Researcher: The target is a 2Fe-2S iron-sulfur cluster binding domain-containing protein: MCEIVFIDSAGRETRVEAQDGETVMAAAVRSGIDGIVAQCGGALACGTCHCYVEQPHLDLLPPPSEEEAAMIEFVMEPAANSRLSCQILASSVVDGMRVVVPDSQH

The starting binder is a nanobody, numbered sequentially along its chain: QVQLVESGGGLVQAGDSLRLSCAASGRTSSLIVMGWFRQAPGKERERVASIILRLDLTDYADSVKGRFTISRDNAKRTLYLQMNTLKPEDTAVYYCAALDELFRTYWGQGTQVTVSS

In silico complex, binder last:
Amino acid sequence: MCEIVFIDSAGRETRVEAQDGETVMAAAVRSGIDGIVAQCGGALACGTCHCYVEQPHLDLLPPPSEEEAAMIEFVMEPAANSRLSCQILASSVVDGMRVVVPDSQH
Amino acid sequence: QVQLVESGGGLVQAGDSLRLSCAASGRTSSLIVMGWFRQAPGKERERVASIILRLDLTDYADSVKGRFTISRDNAKRTLYLQMNTLKPEDTAVYYCAALDELFRTYWGQGTQVTVSS
Repeated sequence: MCEIVFIDSAGRETRVEAQDGETVMAAAVRSGIDGIVAQCGGALACGTCHCYVEQPHLDLLPPPSEEEAAMIEFVMEPAANSRLSCQILASSVVDGMRVVVPDSQH
Repeated sequence: QVQLVESGGGLVQAGDSLRLSCAASGRTSSLIVMGWFRQAPGKERERVASIILRLDLTDYADSVKGRFTISRDNAKRTLYLQMNTLKPEDTAVYYCAALDELFRTYWGQGTQVTVSS
């Protein structure tokens, strides 16, 4: 289990406990995080799970796949910390990971 | 395979409007995202606007928000970019682009938009 800290555009933090192997998107959706819409259920087909991962945990994650990177270029302003939350697995390695979520109006 | 052909570019004055069109042909039912990108001389290509086709969910670069509108006509397989209140900074080659369900990216050849002051 690990704790994920979701940060909205107003700076509000929501702390969510995630199980190992659960995606960041799944944890966000079940906890009511407004910025993670997940219309495709994590199939990497819609881009509605986009987020930004803060250091130092960003460096602990595998880099995005070519598929994730392609979607990111279309749906958001690319940044070094741009990720799709459906592609990030929770584990004890990322306990305390801070995830910035976009406004739900994207 | 998918083919994209842009049209509607040209030379206009600051404050004018232009509407770009992108005709899509081939296996267009496999497309999941479409968008407009632009590249000004000496600059990197940048995203202008995108639409997630299944959701009709649009997004815009901050520099064009409120001035540009992306839309589509599914019956004609055509993507549009309505560009209002054009500025010299909008001068660029504009590209239509698409992503399919296998995450292959398709690009048009581009159409030049020049905005004189």

Where do they meet?

Modeller: Every structure and outcome here is a prediction, with nothing measured. The binder covers a helical stretch of the target, from Glu67 to Phe74, and neighbouring loops. Binder Val33, Phe37, Arg47, Ala97, Leu99 and Thr105 surround target Phe74, while CDR2 reaches target Gln39, Cys40 and Cys46. Each design is compared with the best so far, called the reference.

Researcher: What happens with binder mutations Asp59 to Leu, Ala97 to Tyr and Phe103 to Trp?

Modeller: That design ranks worse than the start and has no reliable placement. In CDR3, Ala97 lies against target Phe74, and Phe103 against target Leu44 and Glu67, so larger rings may crowd either spot. Asp59 in CDR2 only grazes target Val75.

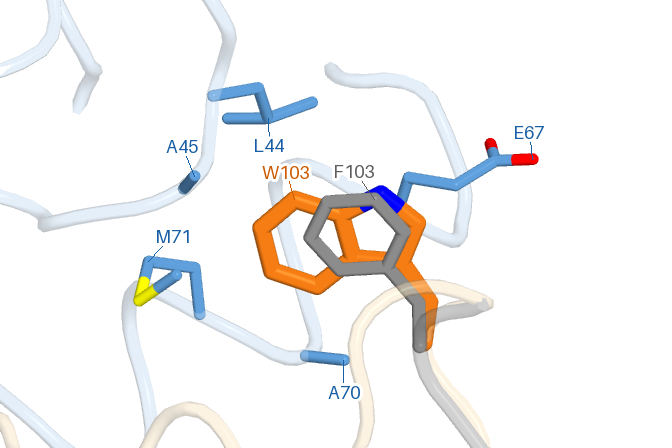
Binder Phe103 to Trp, laid onto the earlier pose near target Leu44 and Glu67, with the old side chain gray, the new one orange and target residues blue. These views use one predicted model apiece and draw its polar contacts as dashes; a bond that most other predictions lack is treated as absent in the text.

Researcher: And Leu57 to Tyr with Phe103 to Tyr?

Modeller: This is predicted to bind more tightly and becomes the reference. In CDR2, Leu57 touches target His106; Tyr57 rests against target Gln39, Thr48 and Gln105 and hydrogen-bonds to the backbone of Gln105 and His106. Tyr103 keeps the old ring's contacts and adds a hydrogen bond to the target's Leu44 backbone. Binder Arg47 also gains a salt bridge with target Glu73, while binder Ile32 leaves target Ala45. Both tyrosines offer a hydroxyl to exposed backbone, and either could explain the gain.

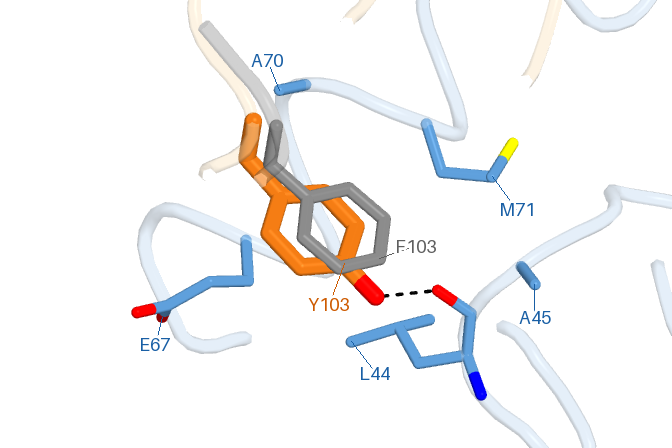
Binder Phe103 to Tyr beside target Leu44 and Glu67.

Researcher: How about Ala98 to Leu and Leu99 to Thr?

Modeller: The pair is far inferior by the score, and the pose becomes uncertain. Leu99 in CDR3 covers target Ala70, Met71 and Phe74, a hydrophobic patch that a shorter, polar threonine probably covers poorly. Ala98 hardly reaches Phe74, so enlarging it might instead disturb the binder's own loop.

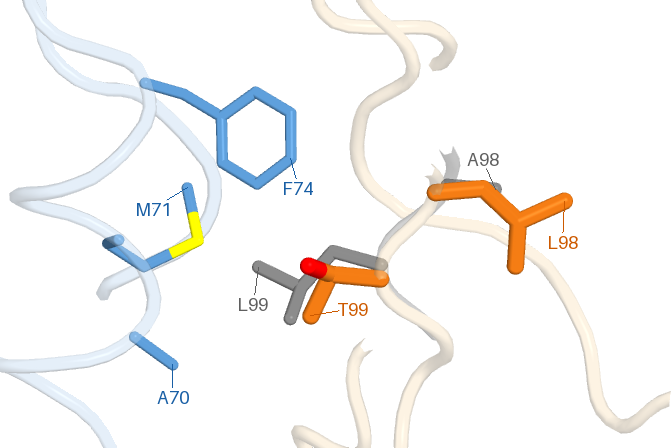
Binder Ala98 to Leu and Leu99 to Thr near target Ala70, Met71 and Phe74.

Researcher: What about Ile52 to Phe, Arg54 to Ile and Tyr103 to Phe?

Modeller: The ranking is essentially unchanged, so the reference stays. In CDR2, Phe52 extends the isoleucine's contact with target Cys46 to Gly47, Met71 and Phe74. Ile54 settles against target Ala45, which the arginine only brushes. Phe103 gives up the hydrogen bond to target Leu44, so gains and losses may cancel.

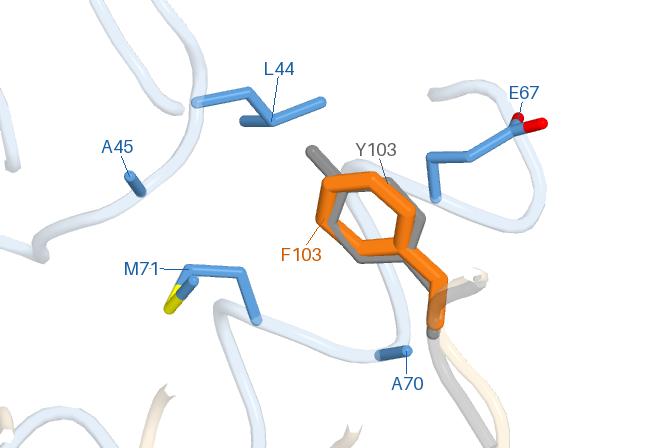
Binder Tyr103 to Phe beside target Leu44 and Glu67.

Researcher: Suppose we take Met34 to Val, Ala98 to Val and Tyr103 to Lys?

Modeller: Predicted binding is much weaker, with no dependable pose. Lysine could in principle pair with target Glu67, but it lacks the ring that lies against target Leu44. Met34 in CDR1 and Ala98 scarcely meet target Phe74, so any harm from the valines may come through the binder's own structure.

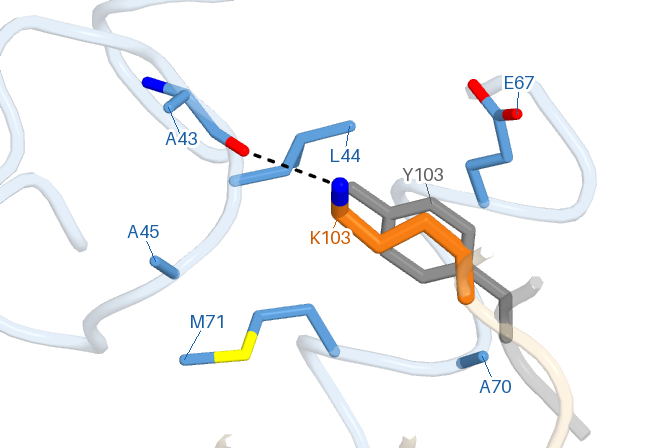
Binder Tyr103 to Lys near target Leu44 and Glu67.

Researcher: Now Ile32 to Leu, Leu55 to Glu and Ala97 to Phe?

Modeller: These rank far worse, and the binder has no clear placement. Leu55 in CDR2 leans on target Gln39 and Cys40, where a charge may be costly to bury. Phe97 again puts a ring where alanine already meets target Phe74. Ile32 in CDR1 has only a glancing contact with target Met71.

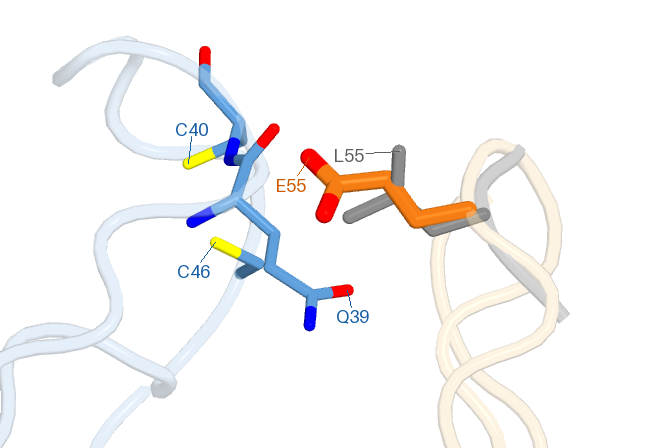
Binder Leu55 to Glu, laid onto the earlier pose near target Gln39, Cys40 and Cys46.

Researcher: What do Val33 to Thr and Thr105 to Ser do?

Modeller: Together they are predicted to bind far more weakly, and the pose is in doubt. Val33 in CDR1 contacts target Met71 and Phe74, and Thr105 in CDR3 also contacts Phe74. One mutation swaps a methyl for a hydroxyl and the other removes a methyl, so both plausibly thin the hydrophobic lining around that ring.

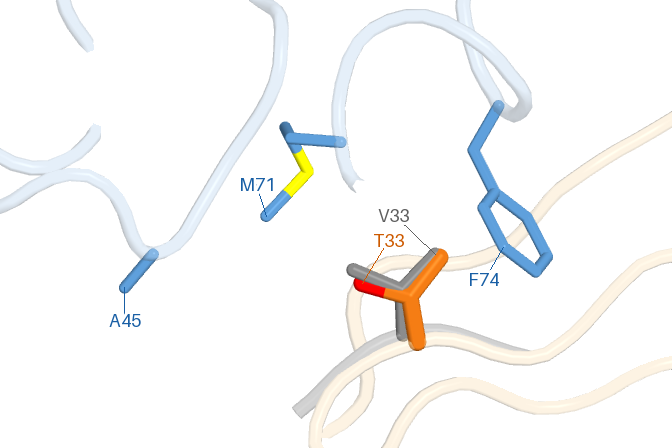
Binder Val33 to Thr near target Met71 and Phe74.

Researcher: And Ile52 to Tyr, Arg54 to Gly and Thr58 to Val?

Modeller: This design is far superior by the score, and all three mutations enter the reference. Where isoleucine meets only target Cys46, Tyr52 lies along Cys46, Gly47 and Thr48 and hydrogen-bonds to the target's Phe74 backbone. Binder Leu55 also gains contact with Cys46, though binder Arg47 loses a hydrogen bond to target Val75. Gly54 and Val58 replace marginal contacts with no lasting ones. Tyr52 is the likeliest contributor, but glycine could help by letting CDR2 bend differently.

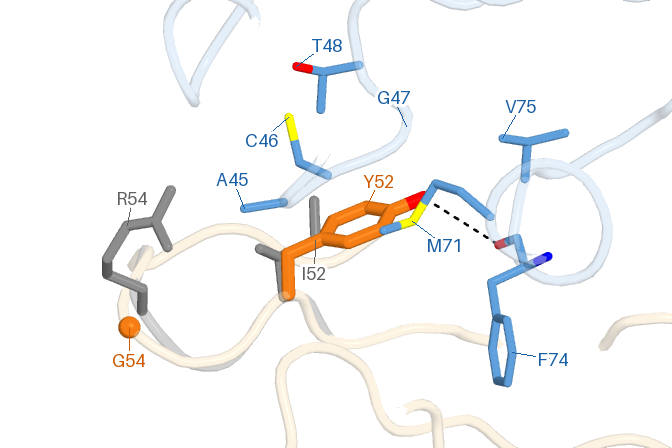
Binder Ile52 to Tyr and Arg54 to Gly near target Cys46, Gly47, Thr48 and Phe74.

Researcher: What follows from Tyr52 to Phe with Leu99 to Gly?

Modeller: It ranks far below the new reference, without a trustworthy pose. Phe52 cannot make the hydrogen bond to target Phe74, and glycine removes the whole side chain covering target Ala70, Met71 and Phe74. An earlier design holds its pose with Phe52, which makes Gly99 the stronger suspect.

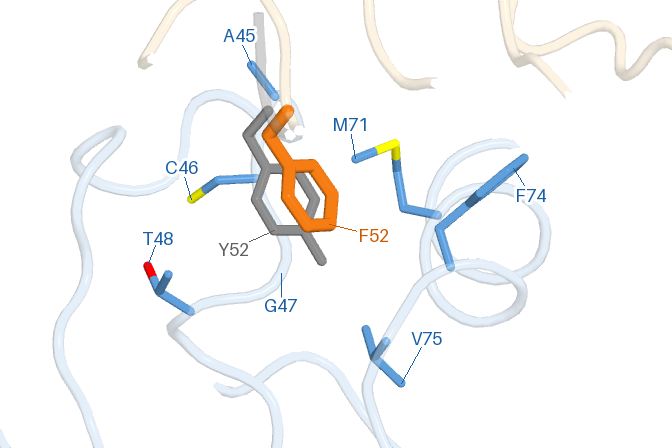
Binder Tyr52 to Phe near target Cys46, Gly47 and Phe74.

Researcher: How does Met34 to Tyr with Ser50 to Val fare?

Modeller: It is about level by the score and is not carried forward. Ser50 in CDR2 hydrogen-bonds to the target's Phe74 backbone; valine trades that for nonpolar contact with target Phe74 and Met76. Binder Tyr52 shifts its hydrogen bond from target Phe74 to Gly47, and Tyr34 stays as peripheral as methionine. The new contacts may offset the lost ones.

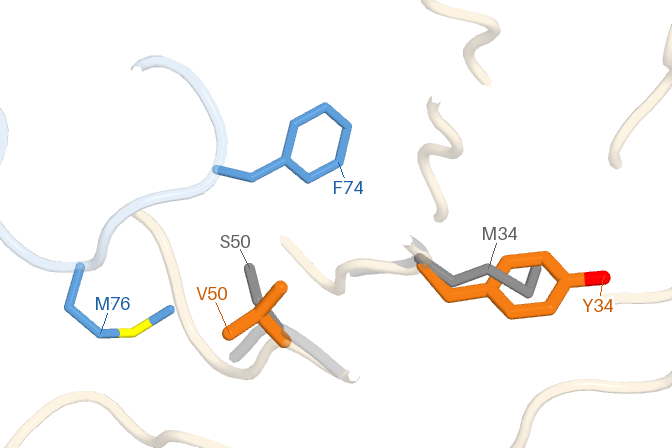
Binder Ser50 to Val and Met34 to Tyr near target Phe74 and Met76.

Researcher: What about Tyr57 to Gln and Tyr103 to Phe?

Modeller: The prediction is weaker binding. Tyr57 in this reference spans target Val37, Gln39 and Thr48, whereas glutamine touches only Gln39, albeit with a hydrogen bond. Phe103 keeps its contacts but loses the bond to target Leu44, and binder Tyr52 loses its bond to target Phe74. Both reduced coverage and missing backbone bonds could contribute.

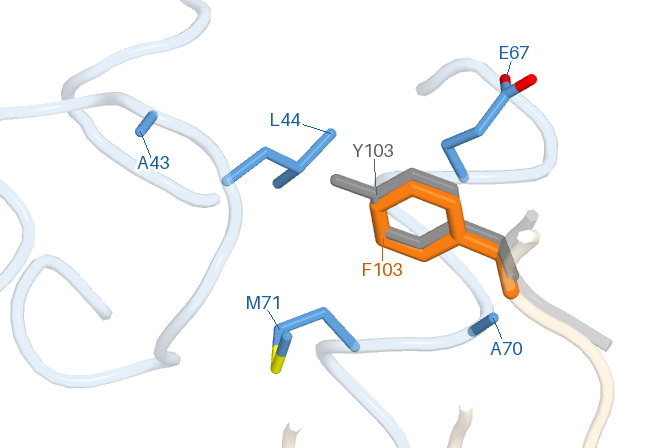
Binder Tyr103 to Phe next to target Leu44 and Glu67.

Researcher: And Leu55 to Tyr with Tyr57 to Ser?

Modeller: That combination is inferior by the score. Tyr55 keeps the leucine's contacts with target Gln39, Cys40 and Cys46 and adds Ala45. Ser57 hydrogen-bonds to target Gln39 but loses the ring's broad contact. Binder Arg47 also gives up its salt bridge with target Glu73 and contacts Phe74 and Val75 instead. Again, a polar link to Gln39 seems a poor substitute for the ring.

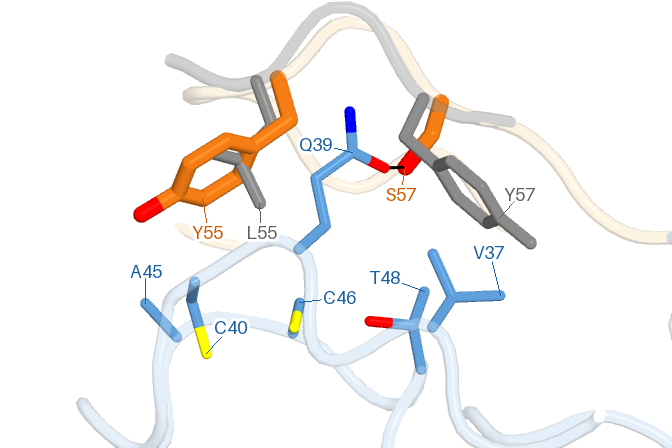
Binder Leu55 to Tyr and Tyr57 to Ser near target Val37, Gln39, Cys40 and Thr48.

Researcher: What happens with Ala97 to Trp and Leu99 to Ile?

Modeller: The design ranks much worse, and its placement is unresolved. Tryptophan probably takes space that target Phe74 needs. Isoleucine is as hydrophobic as leucine, but branches closer to the backbone and may fit target Ala70 and Met71 differently. The two effects cannot be separated here.

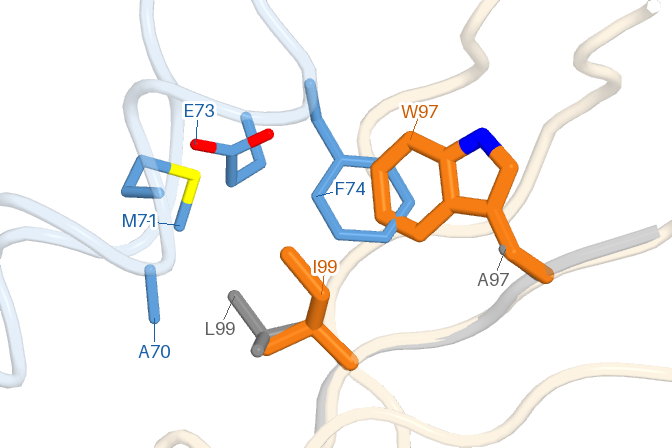
Binder Leu99 to Ile and Ala97 to Trp, laid onto the earlier pose near target Ala70, Met71 and Phe74.

Researcher: How about Gly35 to Ser, Ser50 to Thr and Ala97 to Phe?

Modeller: These are predicted to bind much more weakly, with no convincing pose. All three add bulk near target Phe74, which Gly35 in CDR1 just skims. Threonine retains a hydroxyl like the one Ser50 uses for its backbone bond, and the similarly sized Val50 is tolerated in an earlier design. That points toward Phe97 or Ser35.

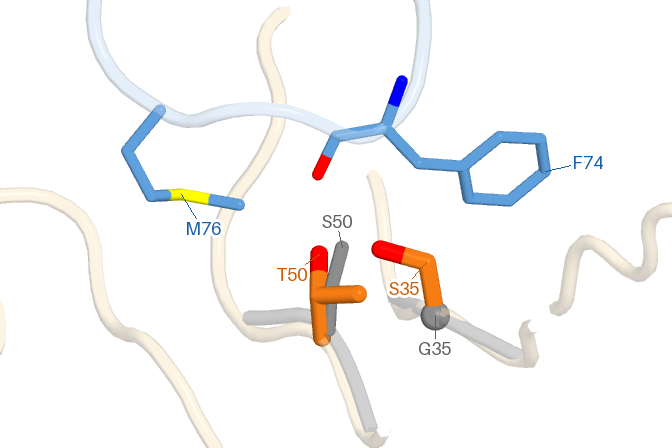
Binder Ser50 to Thr and Gly35 to Ser, laid onto the earlier pose near target Phe74 and Met76.

Researcher: And Ala97 to Leu with Ala98 to Phe?

Modeller: By the score it is far inferior, and no pose is credible. Ala97 sits directly against target Phe74, with Ala98 at the fringe. Every design enlarging either alanine loses its pose, which suggests little spare room at the base of CDR3, though neither is ever mutated alone.

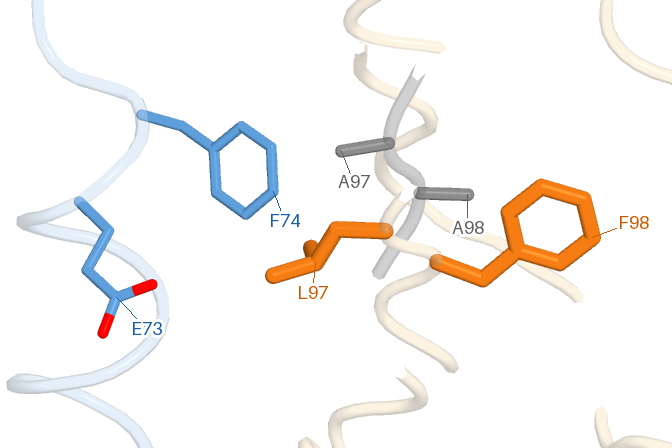
Binder Ala97 to Leu and Ala98 to Phe near target Glu73 and Phe74.

Researcher: What about Val33 to Phe and Tyr52 to Gln?

Modeller: They rank far worse, leaving the binding pose uncertain. Phenylalanine may be too large for the valine's place against target Met71 and Phe74. Glutamine can form hydrogen bonds, but lacks the flat ring that Tyr52 lays along target Cys46, Gly47 and Thr48.

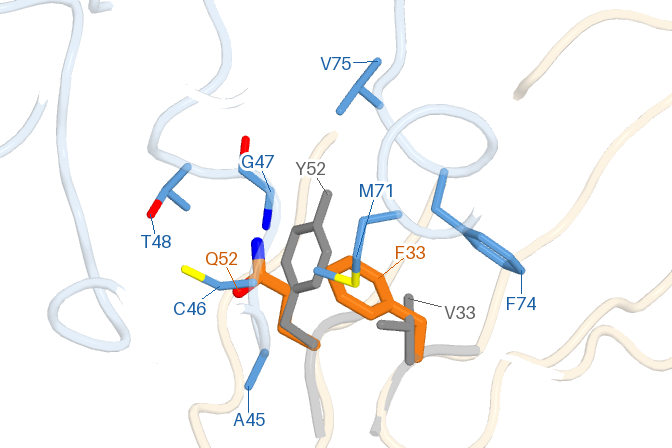
Binder Tyr52 to Gln and Val33 to Phe near target Cys46, Gly47, Met71 and Phe74.

Researcher: Which design comes out best overall?

Modeller: The one carrying Ile52 to Tyr, Arg54 to Gly, Leu57 to Tyr, Thr58 to Val and Phe103 to Tyr: QVQLVESGGGLVQAGDSLRLSCAASGRTSSLIVMGWFRQAPGKERERVASIYLGLDYVDYADSVKGRFTISRDNAKRTLYLQMNTLKPEDTAVYYCAALDELYRTYWGQGTQVTVSS

It ranks far better than the start, although its predicted interface is only moderately confident.

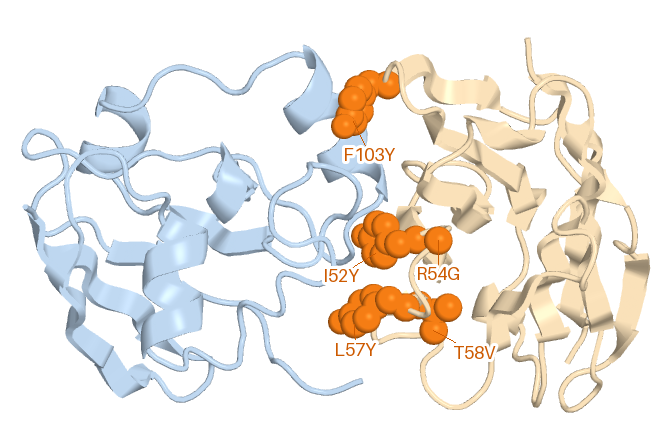
The whole final complex, with the target pale blue, the binder pale orange and the side chains that differ from the start as orange spheres.

Researcher: So what does this target want from a binder?

Modeller: The predictions favor a snug, largely hydrophobic pocket for target Phe74, lined by binder Val33, Phe37, Ala97, Leu99 and Thr105. Position 50 accepts either a hydrogen-bonding serine or a nonpolar valine.

Around that pocket, they favor tyrosines: binder Tyr52 along target Cys46 to Thr48, Tyr57 across target Val37, Gln39 and Thr48, and Tyr103 against target Leu44 and Glu67. Tyr52 and Tyr103 also hydrogen-bond to target backbone. Binder Leu55 covers target Cys40 and Cys46, and framework Arg47 pairs with target Glu73.

They disfavor enlarging binder Ala97 or Ala98, replacing Val33 or Leu99, putting a charge at 55 or 103, and swapping the ring at 52 or 57 for a smaller polar side chain. Every design combines mutations, so these single-position preferences remain inferences.